# Mutating a minibinder against an Mrr-like domain

The target is a protein from a Crocinitomicaceae bacterium that contains an N-terminal domain like that of the restriction protein Mrr. The sequence used may represent a single domain.

Target sequence: MDSREQLQKSLVCMSLKTFIMSVPKQEDAFYPLLDVLAHGKPMWYENMRKRAKEKHFMHLDSIDLIATHSNGQPLLLNRMGWAKINLCIAGFIRTPARDVVQITEAGLAIWKRGTCGWKDLHATAEWQQKMGSEMPK

Starting minibinder, 87 residues: MSLEELLEHARSRGLPDVTEEDAVAILMESAEDIFEQARHWGYPVNPENLELLRRYRAGEIVSLETARDVFQAAIAAERFLRRLAAR

Folding the sequences together gives this model.
Amino acid sequence: MDSREQLQKSLVCMSLKTFIMSVPKQEDAFYPLLDVLAHGKPMWYENMRKRAKEKHFMHLDSIDLIATHSNGQPLLLNRMGWAKINLCIAGFIRTPARDVVQITEAGLAIWKRGTCGWKDLHATAEWQQKMGSEMPK
Amino acid sequence: MSLEELLEHARSRGLPDVTEEDAVAILMESAEDIFEQARHWGYPVNPENLELLRRYRAGEIVSLETARDVFQAAIAAERFLRRLAAR
């Protein structure tokens, strides 16, 4: 049974608006990104997003059916992009080279808790230092 | 890419008919993402846009024109946030 045919049948029963509103939010992507990086080795940024989608959001394999805003990427991929930026600010992910991402020791510690939300990011010293000094008033 | 180009792209890929309601949903979801990012970074967002998003989520019907205005405000904020992220 072709997974594309199965997804296509599901979309016949669902409005585009309903599908759009069901796409996971940025916060829902924090733990999935850490999880696919939990092996500890550097990964290509594109592979991180691909693996997170495959492992945690497989029911959204037709995600390219969702239009996105300014950068042309589907909503889920755009949300993962911002999630990566924010996880980096919090010190849970680092970028050892262009387009390469890797989980940090702090990221592994949060990953072991089994969940990661905005509260966890805001609590880090790294977040508080960057956001306390760089945002306009 | 304009909203009309985005919707035509979706249709050319064999998606179901894209309605005005669908277009509004795309714009409001995108705007909400940006405003949430702005909130977490402490960037001020016009309270009228936040209230409109809240009412939309509660089920209020929003015109395409209004959704476009909200999205344009969000794009301006996103441009600023992306410059900050690049530093």
């Amino acid at each position: 049974m072709d997974s594309r045919e199965q997804l296509q049948k599901s979309l016949v029963c669902m409005s585009l608006k309903t599908f759009i509103m069901s796409v996971p939010k940025q916060e829902d992507a924090f733990y999935p990104l850490l999880d696919v990086l939990a092996h500890g080795k550097p990964m290509w940024y594109e592979n991180m997003r691909k693996r997170a989608k495959e492992k945690h959001f497989m029911h959204l394999d037709s995600i390219d059916l969702i239009a996105t805003h300014s950068n042309g990427q589907p909503l889920l991929l755009n949300r993962m992009g911002w999630a990566k930026i924010n996880l980096c600010i919090a010190g849970f992910i680092r970028t050892p080279a262009r387009d390469v991402v890797q989980i940090t020791e702090a990221g592994l510690a949060i990953w072991k808790r089994g969940t990661c939300g905005w509260k966890d990011l805001h609590a880090t010293a790294e977040w508080q230092q960057k956001m306390g000094s760089e945002m306009p008033k | 890419m304009s909203l009309e180009e985005l919707l035509e792209h979706a249709r050319s890929r064999g998606l179901p008919d894209v309605t005005e309601e669908d277009a509004v949903a795309i714009l409001m979801e995108s705007a909400e993402d940006i405003f949430e990012q702005a909130r977490h970074w402490g960037y001020p967002v016009n309270p009228e846009n936040l209230e409109l998003l809240r009412r939309y989520r509660a089920g209020e019907i929003v015109s395409l024109e209004t959704a476009r205005d909200v999205f344009q405000a969000a794009i301006a904020a996103e441009r600023f946030l992306r410059r900050l992220a690049a530093r």

The target's site includes a basic region (Lys17, Lys25, Arg79) around nonpolar Ile20, a loop from Ile66 to Asn71, and an aromatic surface (Trp82, Trp118, His122, Trp127). The binder meets it mainly through helices 2 and 4. All structures and binding effects here are computed, and none has been tested experimentally.

Each candidate is made from the baseline, the best design so far, and compared with it.

## H40E

Binder His40, in helix 2, packs against and hydrogen-bonds to target Trp118 and His122. What does glutamate do here?

Prediction: Binding is greatly reduced, and the model finds no reliable binding arrangement. A carboxylate probably cannot replace the ring's combination of packing and hydrogen bonding.

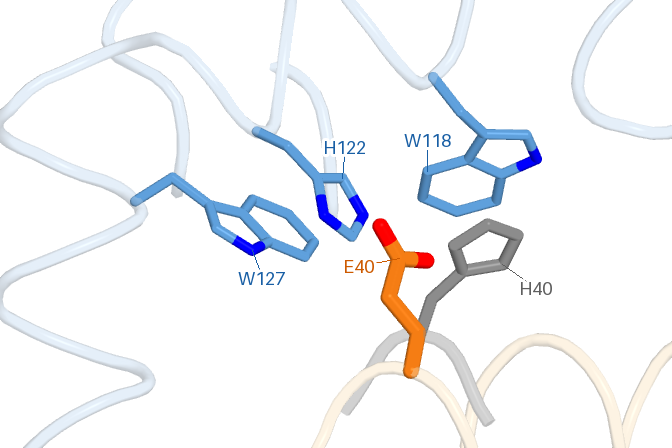
H40E laid onto the baseline pose, with the old side chain gray, the new one orange, and target Trp118, His122 and Trp127 blue. Each close-up shows one of several predicted models, with close polar atoms joined by dashes; the text counts only contacts that most of the models share.

## E78Q

Binder Glu78, in helix 4, hydrogen-bonds to target Ser70. How does its neutral amide counterpart compare?

Prediction: It underperforms in silico. Gln78 makes no lasting contact, binder Arg82 loses target Asn78 and Trp82, and binder Asp22 loses its hydrogen bond. The charged carboxylate may be the better acceptor for Ser70.

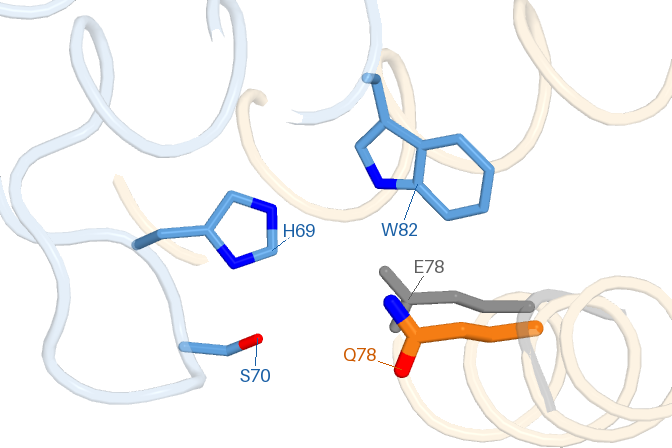
E78Q beside target His69, Ser70 and Trp82.

## D22Q+F80Y

Binder Asp22, in helix 2, touches target Leu16 and hydrogen-bonds to the Lys17 backbone, while binder Phe80, in helix 4, has no steady partner. What follows when both change?

Prediction: Binding is essentially unchanged, so the baseline stays. Gln22 only grazes target Ile20, and binder Leu15 and Glu21 lose their contacts, but Tyr80 rests against target Pro136. That gain might offset the losses, though the mutations cannot be separated.

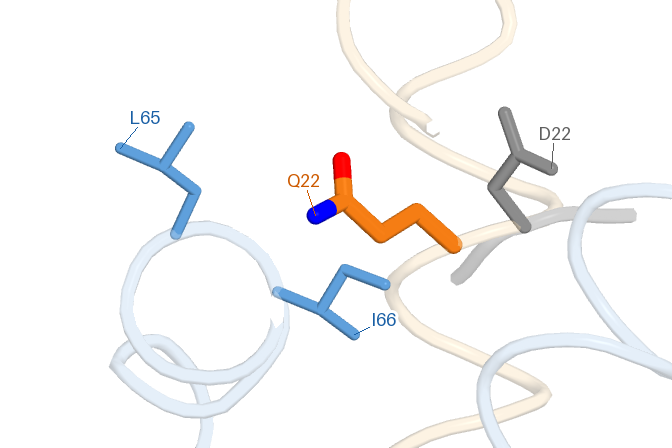
D22Q near target Leu65 and Ile66, with the old binder laid onto the new pose.

## D22E

What if binder Asp22, against target Leu16 and the Lys17 backbone, keeps its charge but grows by one methylene?

Prediction: The calculation strongly disfavors it. Glu22 retains Leu16 but loses the backbone bond, while binder Glu78 gains a hydrogen bond to target Trp82. The previous candidate tolerated losing that same backbone bond, so these contacts do not fully explain the drop.

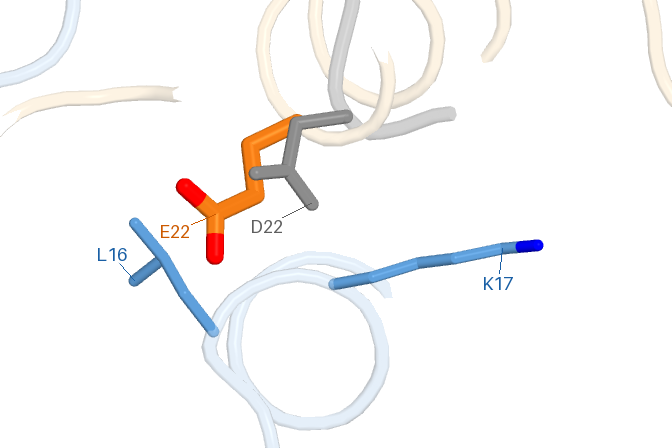
D22E with target Leu16 and Lys17.

## L6E

Binder Leu6, in helix 1, lies against target Ala67. How does an acidic replacement fare?

Prediction: It performs about the same in silico and is not retained. Glu6 has no stable contact, and binder Glu78 gains a hydrogen bond to target Trp82. The Ala67 contact seems to contribute little.

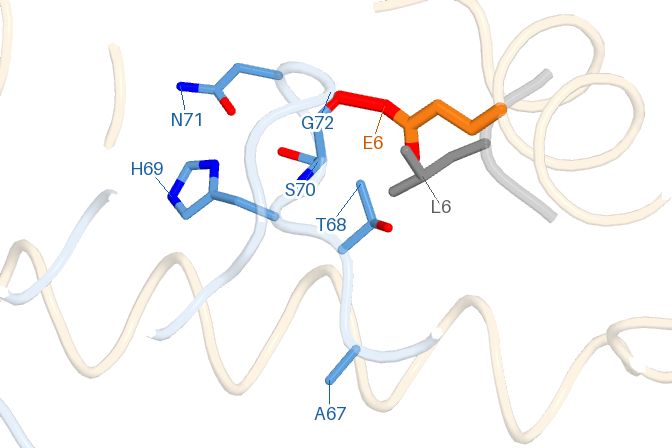
L6E beside the target stretch from Ala67 to Gly72.

## D33W

Binder Asp33, in helix 2, packs and forms a salt bridge with target Arg79. What is the effect of tryptophan?

Prediction: Binding falls sharply, with no dependable pose. Tryptophan removes the complementary charge and may also be too bulky.

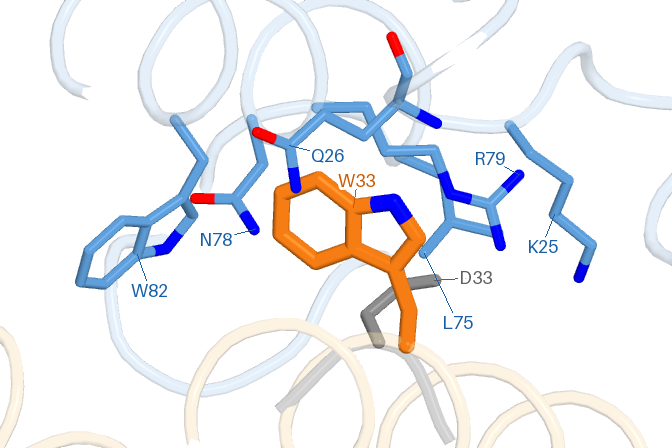
D33W laid onto the baseline pose near target Lys25, Arg79 and Trp82.

## I26L

Binder Ile26, in helix 2, contacts target Ile20. What happens with its isomer, leucine?

Prediction: The candidate outperforms in silico, and I26L enters the baseline. Leu26 keeps Ile20 and also reaches target Thr68. Moving the branch away from the backbone may improve the fit, and leucine generally suits helices better.

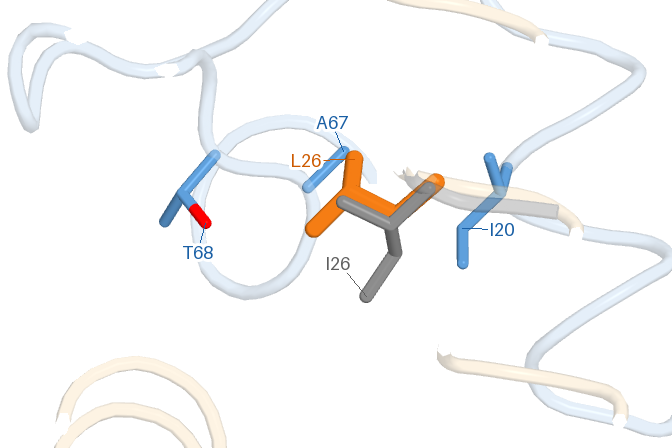
I26L with target Ile20, Ala67 and Thr68.

## H40Q

Binder His40 still packs and hydrogen-bonds with target Trp118 and His122. How does glutamine compare?

Prediction: It is strongly disfavored by the calculation. Gln40 touches both residues but hydrogen-bonds only to His122. The binder shifts, and its Leu15, Pro16 and Trp41 lose target Leu7, Leu11 and Ile85, respectively. Together with H40E, this suggests that the histidine ring helps position the binder.

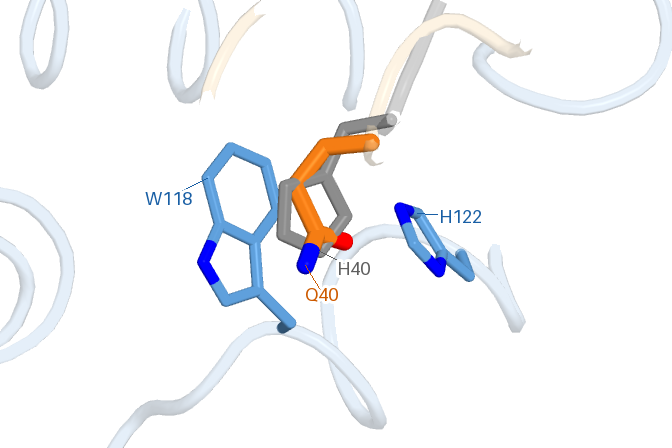
H40Q with target Trp118 and His122.

## D22E+E29R

Binder Asp22 meets target Leu16 and Lys17. Binder Glu29, also in helix 2, touches target Ile20 and Met21 and forms salt bridges with Lys25 and Arg79. What comes of lengthening one acid and reversing the other's charge?

Prediction: Binding is much reduced. Glu22 keeps only Leu16. Arg29 preserves the packing and hydrogen-bonds to the target's Val23 backbone, but sits near positive Arg79. Repulsion is plausible, although D22E was already very costly alone.

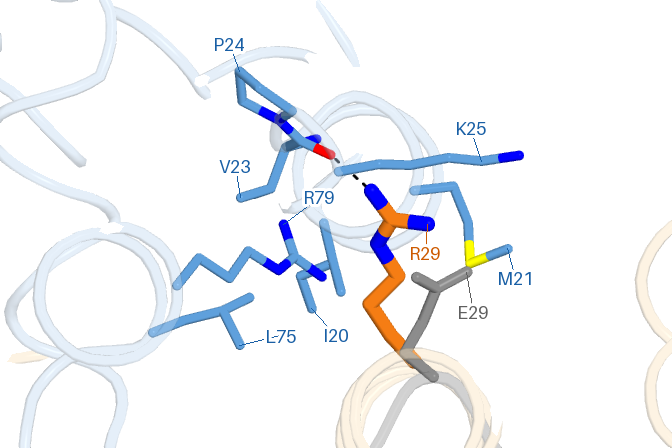
E29R among target Ile20, Met21, Val23, Lys25 and Arg79.

## E29V+H40K

Binder Glu29 pairs with target Lys25 and Arg79, and binder His40 with target Trp118 and His122. How do valine and lysine fare in their places?

Prediction: The pair underperforms severely in silico, leaving the binder's placement uncertain. Losing the salt bridges, the ring or both could be responsible.

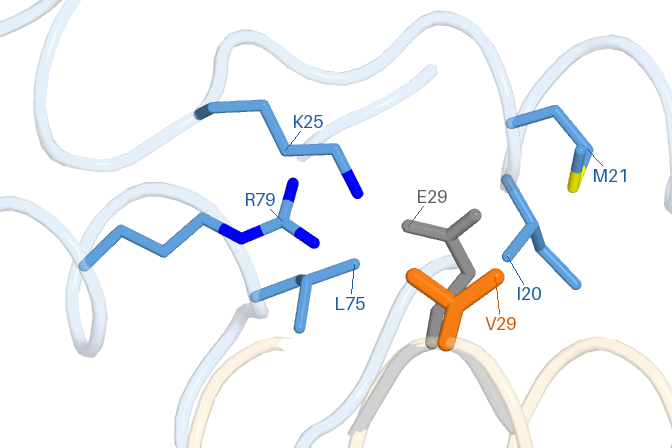
E29V laid onto the baseline pose near target Ile20, Lys25 and Arg79.

## D33S+Y56D

Binder Asp33 forms a salt bridge with target Arg79, while binder Tyr56, in helix 3, brushes target Lys17. What do serine and aspartate change?

Prediction: Binding is reduced. Ser33 hydrogen-bonds to Arg79, Asp56 still only brushes Lys17, and binder Glu29 loses target Met21. A neutral hydrogen bond may be a poor substitute for the ion pair, though Y56D could contribute.

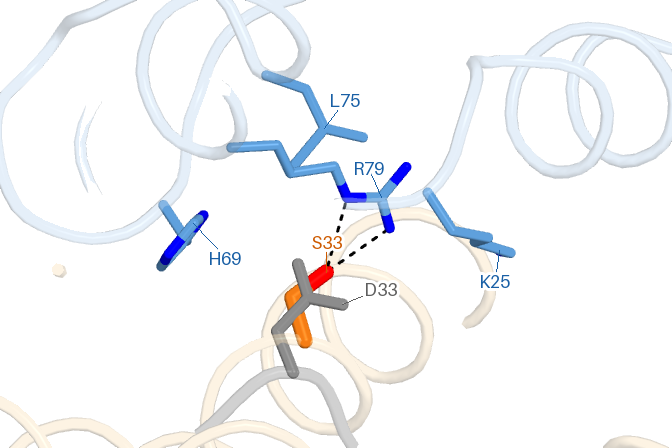
D33S near target Lys25, Leu75 and Arg79.

## L81F

Binder Leu81, in helix 4, lightly touches target Trp82 and Met135 in this baseline. What does an aromatic ring do?

Prediction: The calculation shows no clear preference, and the baseline stands. Phe81 packs against Trp82 and binder His40 reaches target Pro136, but these added contacts bring no evident benefit.

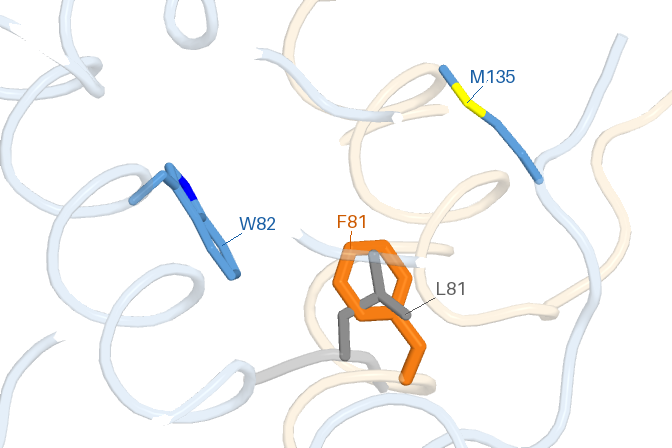
L81F with target Trp82 and Met135.

## F80D+L81M

Binder Phe80 now rests on target Pro136, while binder Leu81 skims target Trp82 and Met135. What results from replacing both?

Prediction: Binding is about the same, and neither mutation is kept. Asp80 has no persistent contact, and Met81 grazes Trp82. Binder Tyr43 picks up Pro136, while binder Trp41 loses target Ile85. Both mutated positions appear tolerant.

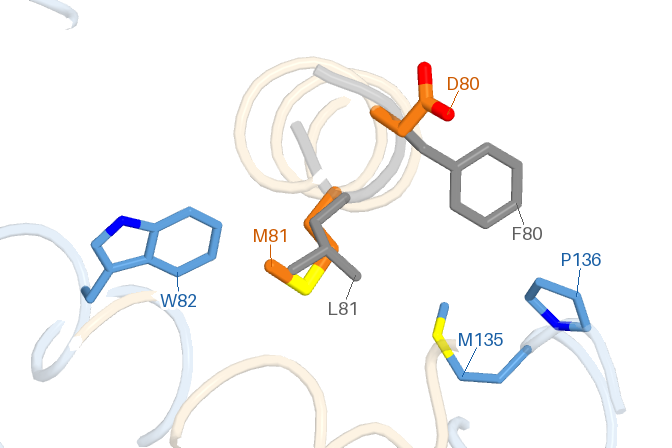
F80D+L81M near target Trp82, Met135 and Pro136.

## A25E+E78L

Binder Ala25, in helix 2, sits against target Lys17, and binder Glu78 currently touches target Ser70 and Trp82 only lightly. What if an acid is added at one position and removed at the other?

Prediction: The candidate is heavily disfavored, and no trustworthy pose emerges. Glutamate may crowd the space alanine occupies, and leucine's side chain cannot hydrogen-bond, but their separate effects are unknown.

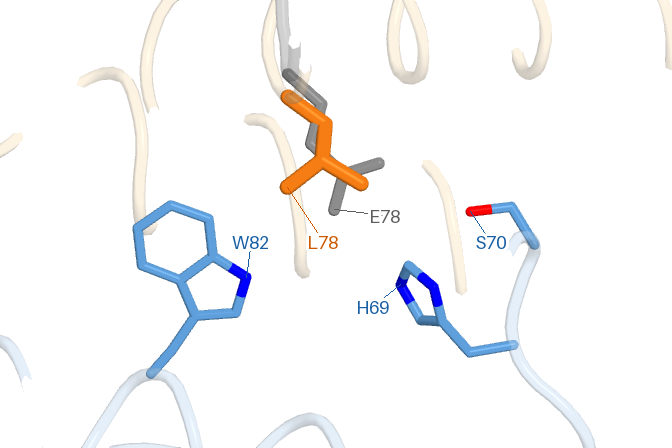
E78L laid onto the baseline pose beside target His69, Ser70 and Trp82.

## W41Y+L84M

Binder Trp41, in helix 2, contacts target Trp82, Ile85, Ile89, Trp127, Met131 and Met135 and hydrogen-bonds to Asn86. Binder Leu84, in helix 4, also touches Met135. How do tyrosine and methionine compare?

Prediction: Binding is improved, and both mutations join the baseline. Tyr41 retains Trp82, Trp127, Met131 and the Asn86 bond, while Met84 skims target Lys130 and Met131. Binder His40 gains target Pro136, and the binder's Ala85 backbone hydrogen-bonds to Lys130. The pair may let neighboring residues settle better, though neither mutation can be credited alone.

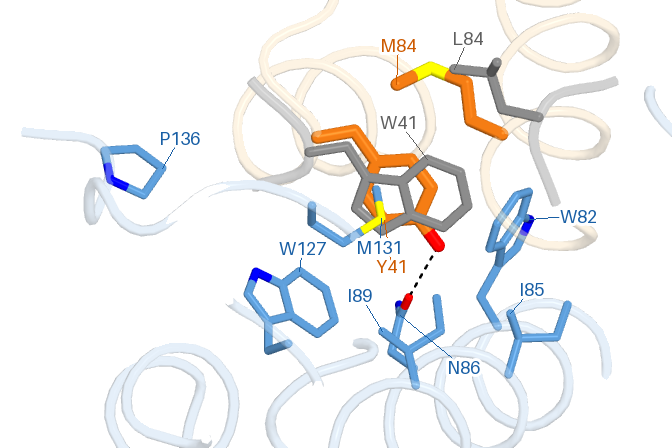
W41Y+L84M among target Trp82, Asn86, Trp127 and Met131.

## E78D

In this baseline, binder Glu78 hydrogen-bonds to target Ser70 and Trp82. What happens with a shorter acid?

Prediction: It underperforms in silico. Asp78 scarcely reaches either partner. Binder Arg39 and His40 lose target Pro136, although binder Leu26 and Arg82 gain target Ala67 and Asn78, respectively. Alongside E78Q, this suggests that both length and charge matter.

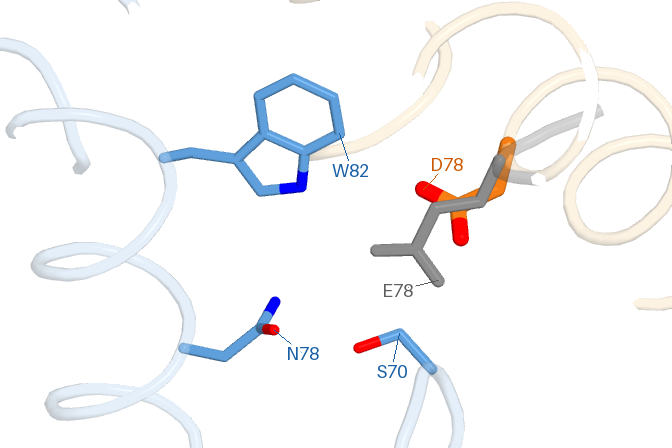
E78D with target Ser70, Asn78 and Trp82.

## I26L+W41Y+L84M

The best design overall carries these three mutations. It outperforms the starting binder in silico, and its interface is modeled with confidence.

Final sequence: MSLEELLEHARSRGLPDVTEEDAVALLMESAEDIFEQARHYGYPVNPENLELLRRYRAGEIVSLETARDVFQAAIAAERFLRRMAAR

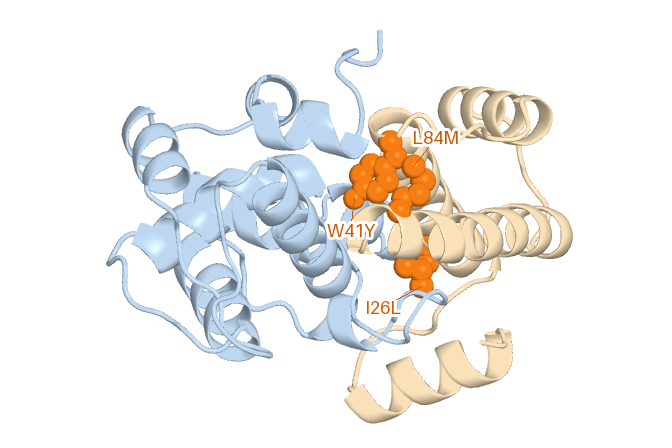
The final complex, with the target pale blue, the binder pale orange and the I26L+W41Y+L84M side chains as orange spheres.

## What this target wants from a binder

The predictions favor an interface carried by binder helix 2. Facing the target's basic region, they favor aspartate at 33, leucine at 26 against target Ile20, and probably glutamate at 29 and a small residue at 25, although those two change only in paired mutations. Facing the aromatic surface, they favor histidine at 40 and a hydrogen-bonding aromatic at 41, with Tyr41 plus Met84 the preferred combination. On helix 4, position 78 does best with glutamate's charge and reach.

Binder positions 6, 80 and 81 appear permissive. The calculations argue against replacing binder His40, lengthening Asp22 to glutamate, shortening or neutralizing Glu78, or removing the acids that face target Lys25 and Arg79.